# Mutations in an antibody Fv modeled against an Oscillibacter DNA-binding protein

Target, a DNA-binding protein from Oscillibacter: MPARMRTAEGALTIIKEADPESAVSLRCIRRLINTGAVPHVAVGCKKLVNVDKLLSYFEGGTNNEN

Starting Fv, with heavy (HC) and light (LC) chains each numbered sequentially: VH: QVQLQQSGAELMKPGASVKISCKATGYTFTKYYMEWVKQRPGHGLEWIGEIYPGSGKTNYNEKFKGKATFTADTSSNTAYMQLSSLTSEDSAVYYCARSSELGFDPMYYWGQGTSVTVSS VL: DIKMTQSPSSMYASLGERVTITCKASQDIKNLLSWFQQKPGKSPKTLIYRTSNLADGVPSRFSGSGSGQDYSLTISSLEYEDMGIYYCLQYGSESETFGSGTKLEIK

Predicted starting complex, target first:
């Protein structure tokens, strides 16, 4: 199964569709990407994040390695 | 060692502006978020906002838009917060704080605080 | 805008007692919560980040737990040096929100 790679905005859409009551924000996702707390891939000017790795970060674990 | 050294106490008049500095040493300044926090006596802690020095991008608490302005000077590894149009409500201790070692979690290392007193 | 309800606002406890402080968020903050300790005249000190991760140099008697909207800081056996004010912080939303604080005193 290929990884779901999305921009921060695309990832937020997926999160809010699955859990409309989540407090998670675009600011939060961009911060996770910018700091490297969740790995991303640059494609041209866009940063794409693996949505499944992003979601796992919110499950209370330590930072997921690369 | 990570160290955040803030500028000294300020005694200000109403209507003036003040600029507080936060000099960072011991890490790569552009790779970590810097947060700004306000503490008034008896009022606890309040998040003012953040800056990512690597891009210069800022996020402000809506309550402080128009009051606080963040900048970062990557040549001197120093973050700044300017407070404008000072009133007695701005009298507080102000902290800068850096994010965690992995970069995301805020306020892992703290500056010593800068007291601002606005006489009226 | 996320509200953080911290309780109690103050408490007295005895040396060696188990102490629990709670924070409740107005929405699911997805474990994005830290705990801080502040002693008089000092900067806050980070105890716990992301619900349960102990910051470097913090004694193992401190622990954090919770999920969703409900979070706790526990001191398993209170020591005299633990006196101070404790704050939680949520950082998942467009802004960050501190709890109102809990003053912990030893009787």
């Amino acid at each position: 199964m290929p990884a779901r790679m999305r921009t921060a905005e695309g990832a937020l859409t997926i999160i809010k569709e699955a859990d409309p009551e989540s407090a998670v924000s675009l600011r939060c996702i961009r911060r996770l990407i910018n700091t490297g707390a969740v790995p991303h891939v640059a494609v041209g000017c866009k940063k794409l994040v693996n949505v499944d790795k992003l979601l796992s970060y919110f499950e209370g674990g330590t930072n997921n390695e690369n | 060692q990570v160290q955040l050294q803030q500028s000294g106490a300020e005694l200000m008049k109403p209507g003036a502006s003040v600029k507080i500095s936060c000099k960072a040493t011991g890490y790569t300044f552009t790779k970590y978020y810097m947060e700004w926090v306000k503490q008034r006596p008896g009022h606890g802690l309040e998040w003012i906002g953040e800056i990512y020095p690597g891009s210069g991008k800022t996020n402000y608490n809506e309550k402080f838009k128009g009051k606080a302005t963040f900048t970062a000077d990557t040549s001197s590894n120093t973050a700044y917060m300017q407070l404008s149009s000072l009133t007695s409500e701005d009298s507080a201790v102000y902290y800068c704080a850096r994010s965690s070692e992995l970069g995301f979690d805020p306020m892992y290392y703290w500056g010593q605080g800068t007291s601002v007193t606005v006489s009226s | 805008d996320i509200k953080m309800t911290q309780s109690p606002s103050s408490m007295y406890a005895s040396l060696g007692e188990r102490v629990t402080i709670t924070c409740k968020a107005s929405q699911d903050i997805k474990n994005l919560l830290s705990w801080f300790q502040q002693k008089p005249g000092k900067s806050p000190k980070t105890l716990i980040y992301r619900t349960s991760n102990l910051a470097d140099g913090v004694p193992s008697r401190f622990s954090g737990s919770g999920s969703g909207q409900d979070y706790s800081l526990t001191i398993s056996s209170l020591e005299y040096e633990d006196m101070g004010i404790y704050y939680c912080l949520q950082y998942g939303s467009e802004s960050e929100t501190f709890g109102s604080g809990t003053k912990l005193e030893i009787k």

All complexes were computed, and the binding outcomes are predictions drawn from them rather than measurements.

1. HC Phe104→Tyr + LC Arg50→Gly + LC Asn53→Arg had an unfavorable predicted effect on complex formation. In CDR-H3, Tyr104 kept phenylalanine's contacts with target Leu32 and Tyr57 but lost Cys28 and Arg31. In CDR-L2, Gly50 gave up arginine's packing and hydrogen bond with target Tyr57, while position 53 stayed peripheral. Either loss could have mattered.

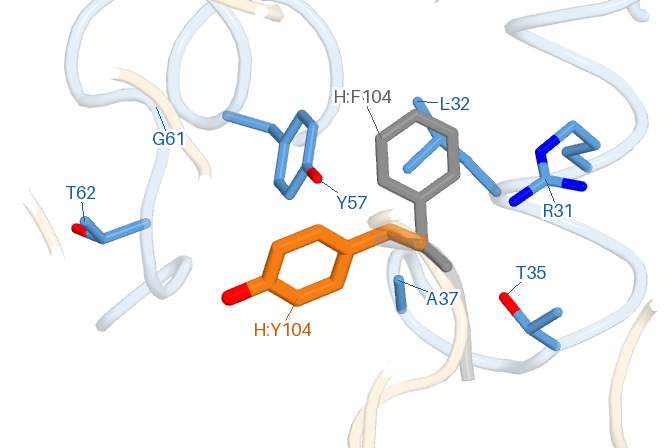
HC Phe104→Tyr near target Arg31, Leu32 and Tyr57, with the old side chain gray, the new one orange and target residues blue. Each close-up shows one of several predicted models, with close polar atoms joined by dashes; only those that persist from model to model count as bonds in the text.

2. Applied to the running best, still the starting design, HC Gly103→Asn + LC Leu32→Ile + LC Asn53→Thr disfavored modeled binding. Asn103 reached target Thr35, Ile32 in CDR-L1 rested on target Phe58 as leucine had, and Thr53 lost only a marginal contact. These changes did not explain the decline.

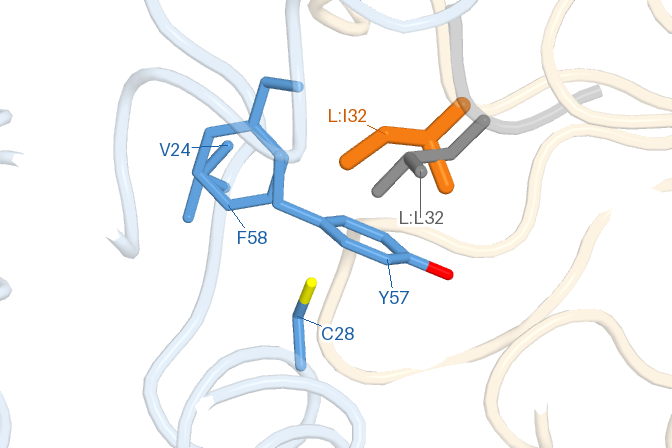
LC Leu32→Ile near target Val24, Cys28, Tyr57 and Phe58.

3. The LC Tyr91→Lys + LC Ser93→Tyr mutant was expected to bind far more weakly than the running best, and could not be placed reliably. The original CDR-L3 residues had hydrogen-bonded through their backbones, both to target Arg27 and Ser93 also to Ser25. Added charge or bulk may have disturbed this close approach.

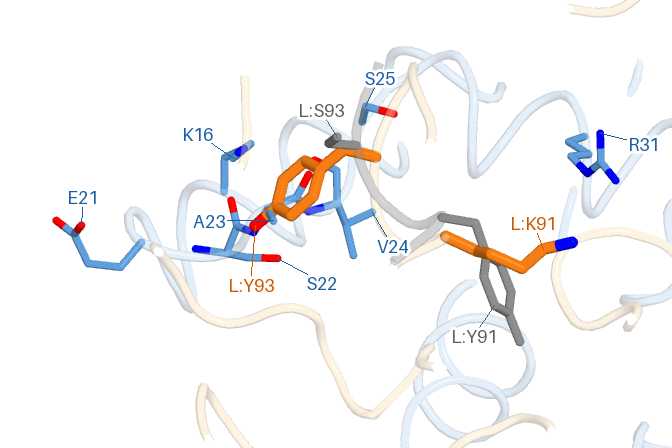
LC Tyr91→Lys + LC Ser93→Tyr, overlaid on the earlier pose near target Ala23, Val24 and Ser25.

4. With HC Lys57→Glu + LC Leu32→Phe + LC Ser93→Gly, predicted binding rose. In CDR-H2, Glu57 hydrogen-bonded to target Asn34, where lysine had made no lasting contact. The Phe32 ring extended leucine's contact with target Phe58 to Cys28 and Tyr57, plausibly covering this hydrophobic patch better. Gly93 preserved the backbone bonds, although LC Asn31 and Glu94 lost bonds to the target backbone. This mutant became the running best.

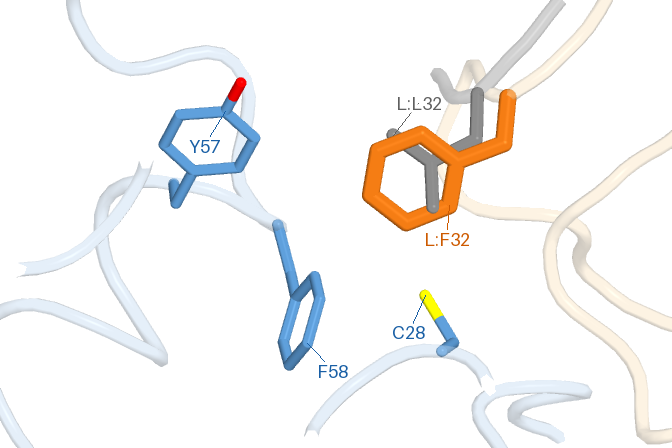
LC Leu32→Phe near target Cys28, Tyr57 and Phe58.

5. The predicted consequence of HC Tyr33→Asp + LC Asp28→Pro + LC Arg50→Ser was a large loss of binding, with no dependable pose. Tyr33 in CDR-H1 had lain against target Arg31, Asn34 and Thr35, a span probably beyond aspartate. Asp28 in CDR-L1 had bonded to the target backbone at Glu21 and Ala23, whereas proline lacks an amide hydrogen. Serine also removed arginine's reach toward target Tyr57.

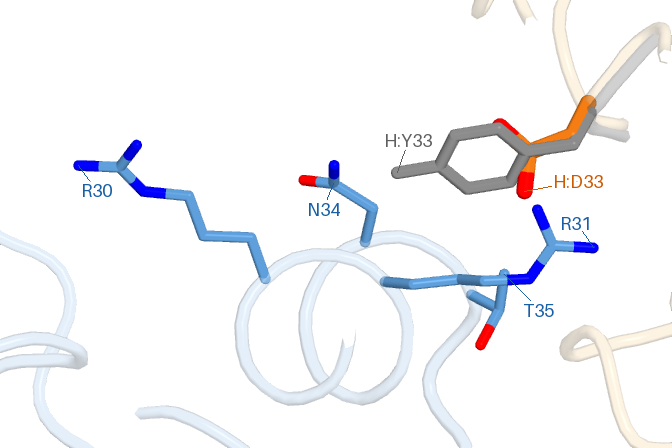
HC Tyr33→Asp, overlaid on the earlier pose near target Arg31, Asn34 and Thr35.

6. Introduced into the running best, HC Glu50→Gln + LC Gly93→Asp + LC Glu94→Leu strongly disfavored predicted binding and left the pose unresolved. Neutral glutamine could not reproduce the CDR-H2 salt bridges to target Arg27 and Arg31, nor could leucine supply Glu94's hydrogen bond to the target Leu26 backbone. Asp93 may also have crowded the loop.

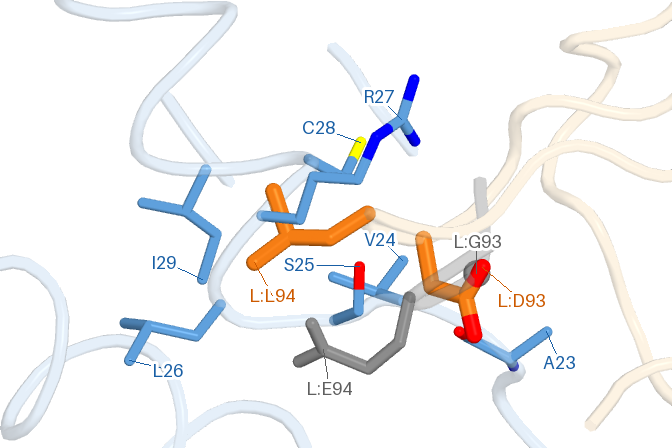
LC Gly93→Asp + LC Glu94→Leu, overlaid on the earlier pose near target Ser25, Leu26 and Arg27.

7. The HC Glu57→Asp + HC Leu102→Ile + LC Arg50→Lys mutant was predicted to bind more weakly than the running best. Asp57, presumably too short, lost the hydrogen bond to target Asn34. Lys50 stayed against target Tyr57 but bonded to its backbone instead, and Ile102 in CDR-H3 gained contact with target Ala37.

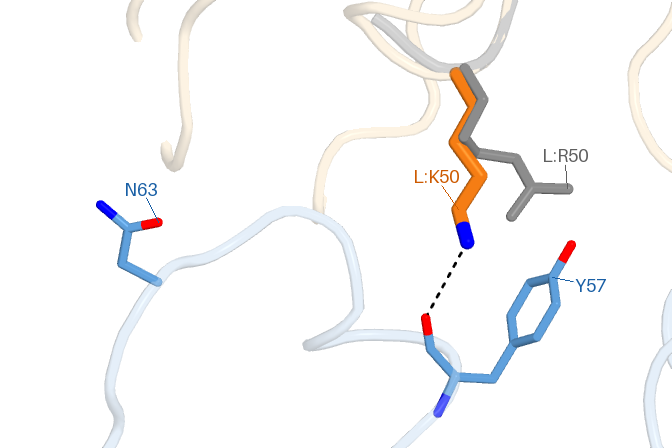
LC Arg50→Lys near target Tyr57 and Asn63.

8. With HC Glu57→Ser + HC Phe104→Trp + LC Tyr91→Val, modeled binding dropped. Ser57 also failed to reach target Asn34, consistent with a need for glutamate's length. The larger Trp104 left target Cys28, Arg31 and Leu32 for Ala37, Tyr57 and Glu65. Val91 retained the backbone bond to target Arg27.

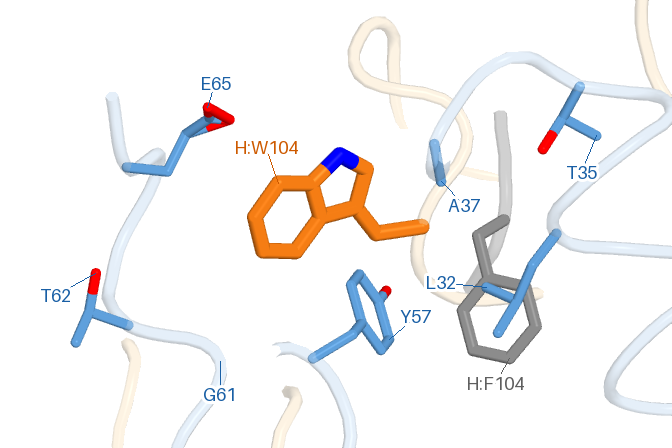
HC Phe104→Trp near target Ala37, Tyr57 and Glu65.

9. HC Tyr52→Glu + HC Ser99→Arg + HC Phe104→Tyr carried a large predicted cost to complex formation. Glu52 in CDR-H2 lost tyrosine's packing and hydrogen bond at target Asn34, and HC Glu57 let go of that residue too. Arg99 in CDR-H3 brought a probably repulsive charge near target Arg27. Tyr104 kept its packing and hydrogen-bonded to Arg27, apparently without compensating.

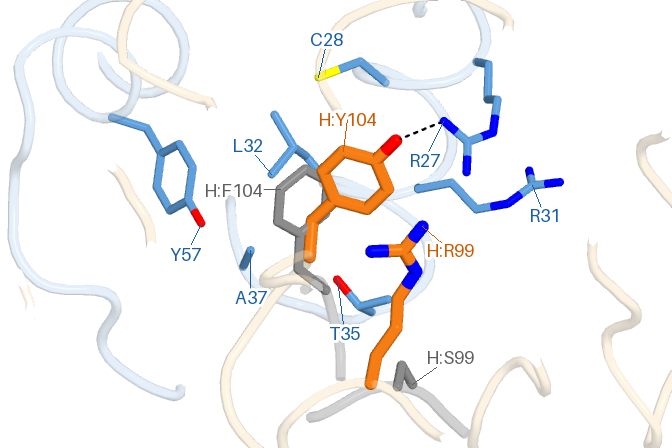
HC Ser99→Arg + HC Phe104→Tyr near target Arg27, Cys28, Arg31 and Leu32.

10. Applied to the running best, LC Ile29→Val + LC Arg50→Lys + LC Glu94→Tyr heavily disfavored computed binding. Tyr94 still lay against target Ser25 but lost glutamate's hydrogen bonds there and at Leu26. Lys50 moved from target Tyr57 to Gly61, suggesting a looser anchor than arginine. Position 29 in CDR-L1 only grazed target Ala23 in either form.

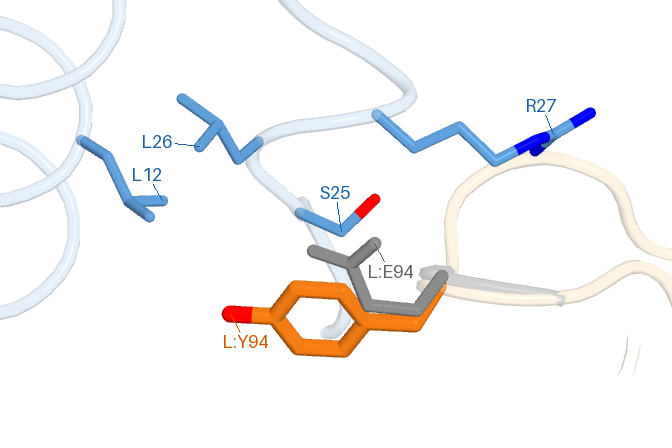
LC Glu94→Tyr near target Ser25, Leu26 and Arg27.

11. Weaker binding than the running best was expected of the LC Asn53→Gly + LC Tyr91→Thr + LC Gly93→Ser mutant. Position 53 remained away from the target, and Thr91 and Ser93 kept their backbone bonds. HC Phe104, however, withdrew from target Cys28 and Arg31. Any effect was probably indirect, perhaps through lost support from the Tyr91 ring.

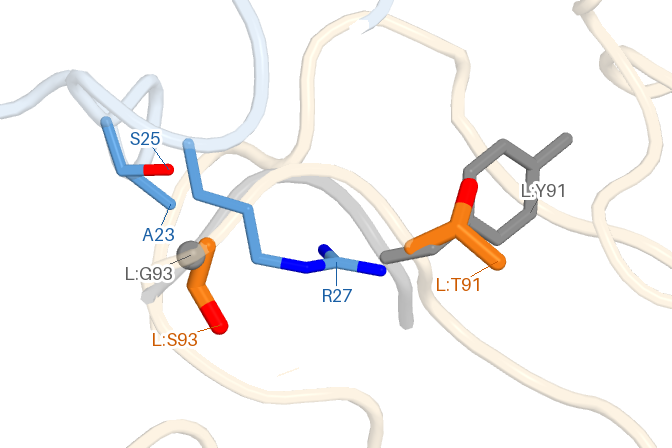
LC Tyr91→Thr + LC Gly93→Ser near target Ala23, Ser25 and Arg27.

12. With HC Ser99→Trp + HC Glu101→Pro + LC Gly92→Ile, predicted binding rose. Ile92 in CDR-L3 kept glycine's backbone bonds to target Ser25 and added hydrophobic packing against Ala23, Val24 and Phe58, a plausible though unisolated source of the gain. Trp99 and Pro101 only brushed target Arg31, which gained a salt bridge from LC Glu96. HC Phe104 again left target Cys28 and Arg31, so those contacts appeared dispensable here. This mutant became the running best.

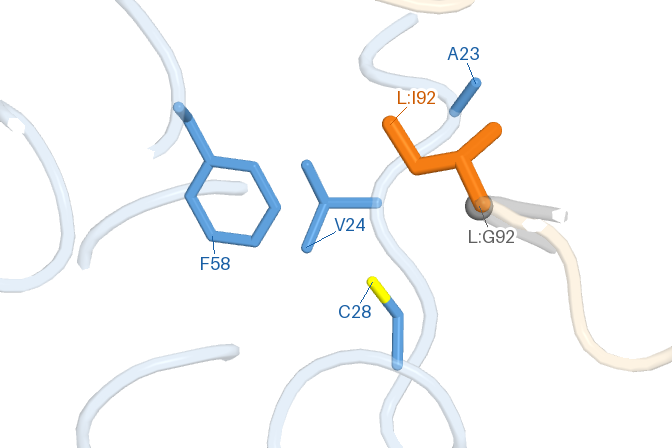
LC Gly92→Ile near target Ala23, Val24 and Phe58.

13. The modeled consequence of HC Tyr33→Trp + LC Ile92→Tyr + LC Gly93→Trp was a large loss of binding, and no credible pose emerged. Each mutation enlarged a residue already close to the target: Tyr33 at target Asn34, Ile92 at Val24 and Phe58, and Gly93 at Ser25. Crowding was a reasonable inference.

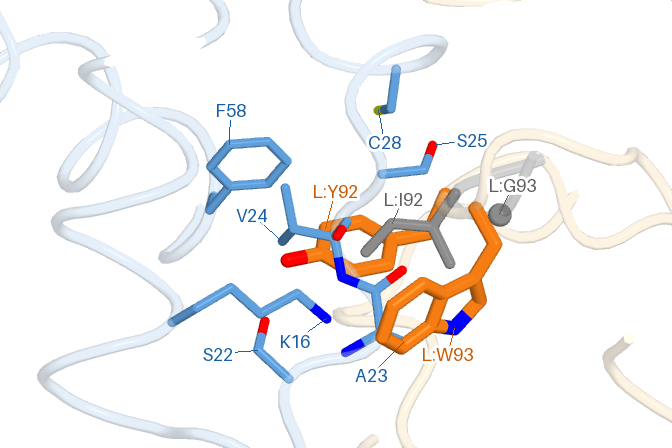
LC Ile92→Tyr + LC Gly93→Trp, overlaid on the earlier pose near target Val24, Ser25 and Phe58.

14. In the running best, HC Glu35→Tyr + LC Gly93→Thr + LC Glu94→His strongly disfavored predicted binding, again leaving the placement uncertain. Tyr35 removed the CDR-H1 charge that had paired with target Arg31. His94 replaced the carboxylate bonded to the target Leu26 backbone, and branched Thr93 may have hindered the approach to Ser25 and Arg27.

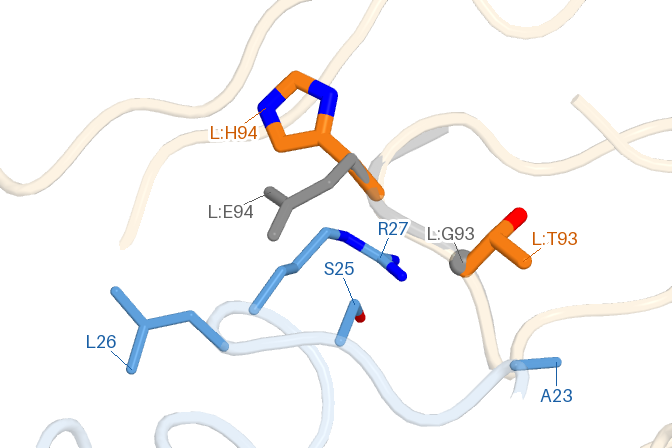
LC Gly93→Thr + LC Glu94→His near target Ser25, Leu26 and Arg27.

15. The HC Pro106→Ala + LC Glu96→Asp mutant was expected to bind more strongly than the running best. The shorter Asp96 in CDR-L3 kept the salt bridge to target Arg27 but lost its packing there and the bridge to Arg31. Position 106 made no lasting contact, yet HC Pro101 settled against target Thr35 and Ala37, and LC Arg50 gained a hydrogen bond to target Tyr57. CDR-H3 may therefore have seated better. This mutant became the running best.

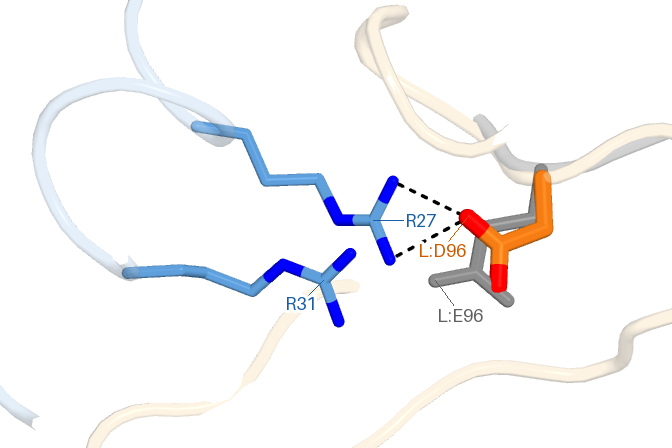
LC Glu96→Asp near target Arg27 and Arg31.

16. With HC Trp99→Glu + LC Glu94→Lys + LC Ser95→Ile, modeled binding dropped. Glu99 exchanged tryptophan's packing against target Arg31 for a salt bridge, while HC Pro101 left target Thr35 and Ala37. Lys94 lost the bond to the target Leu26 backbone, presumably because lysine cannot accept a hydrogen bond from an amide. Position 95 stayed peripheral.

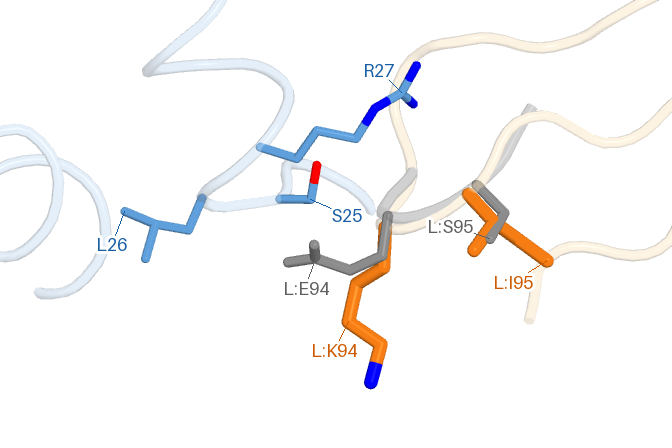
LC Glu94→Lys + LC Ser95→Ile near target Ser25, Leu26 and Arg27.

Mutant 15 was the best overall, with a confidently modeled interface and far better predicted binding than the start. It carried HC Lys57→Glu + Ser99→Trp + Glu101→Pro + Pro106→Ala and LC Leu32→Phe + Gly92→Ile + Ser93→Gly + Glu96→Asp.

Final sequence: VH: QVQLQQSGAELMKPGASVKISCKATGYTFTKYYMEWVKQRPGHGLEWIGEIYPGSGETNYNEKFKGKATFTADTSSNTAYMQLSSLTSEDSAVYYCARWSPLGFDAMYYWGQGTSVTVSS VL: DIKMTQSPSSMYASLGERVTITCKASQDIKNFLSWFQQKPGKSPKTLIYRTSNLADGVPSRFSGSGSGQDYSLTISSLEYEDMGIYYCLQYIGESDTFGSGTKLEIK

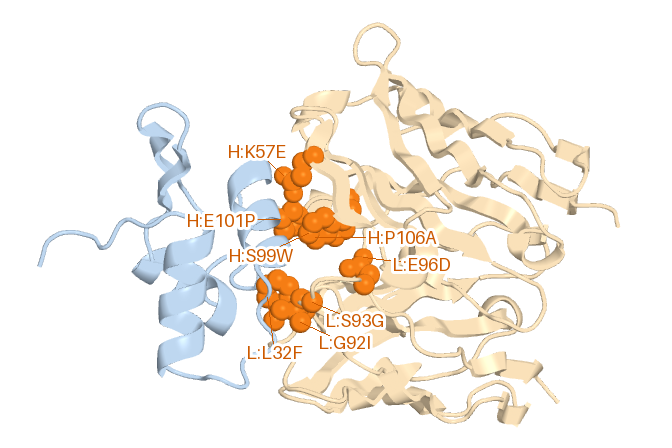
The final complex, with the target pale blue, the binder pale orange and side chains differing from the start as orange spheres.

Because mutations always came in groups, preferences at single positions remained inferences. The predictions favored acids at HC 35, HC 50 and LC 96 facing target Arg27 and Arg31. Around target Asn34 they favored tyrosines at HC 33 and 52 and glutamate at HC 57, with HC Trp99 against target Arg31 and HC Pro101 against Thr35 and Ala37. The hydrophobic surface of target Ala23, Val24, Cys28, Tyr57 and Phe58 suited LC Phe32 and Ile92, with LC Arg50 bonding to Tyr57. Along target Ser25 to Arg27, the models favored close backbone pairing by CDR-L3, with glycine at LC 93 and glutamate at LC 94.

The changes to avoid, according to the predictions, were side chains larger than serine at LC 93, loss of the acids at HC 35, HC 50 or LC 94, a shorter residue at HC 57, replacement of LC Arg50 or the tyrosines at HC 33, HC 52 and LC 91, and added positive charge near the target's Arg27 and Arg31.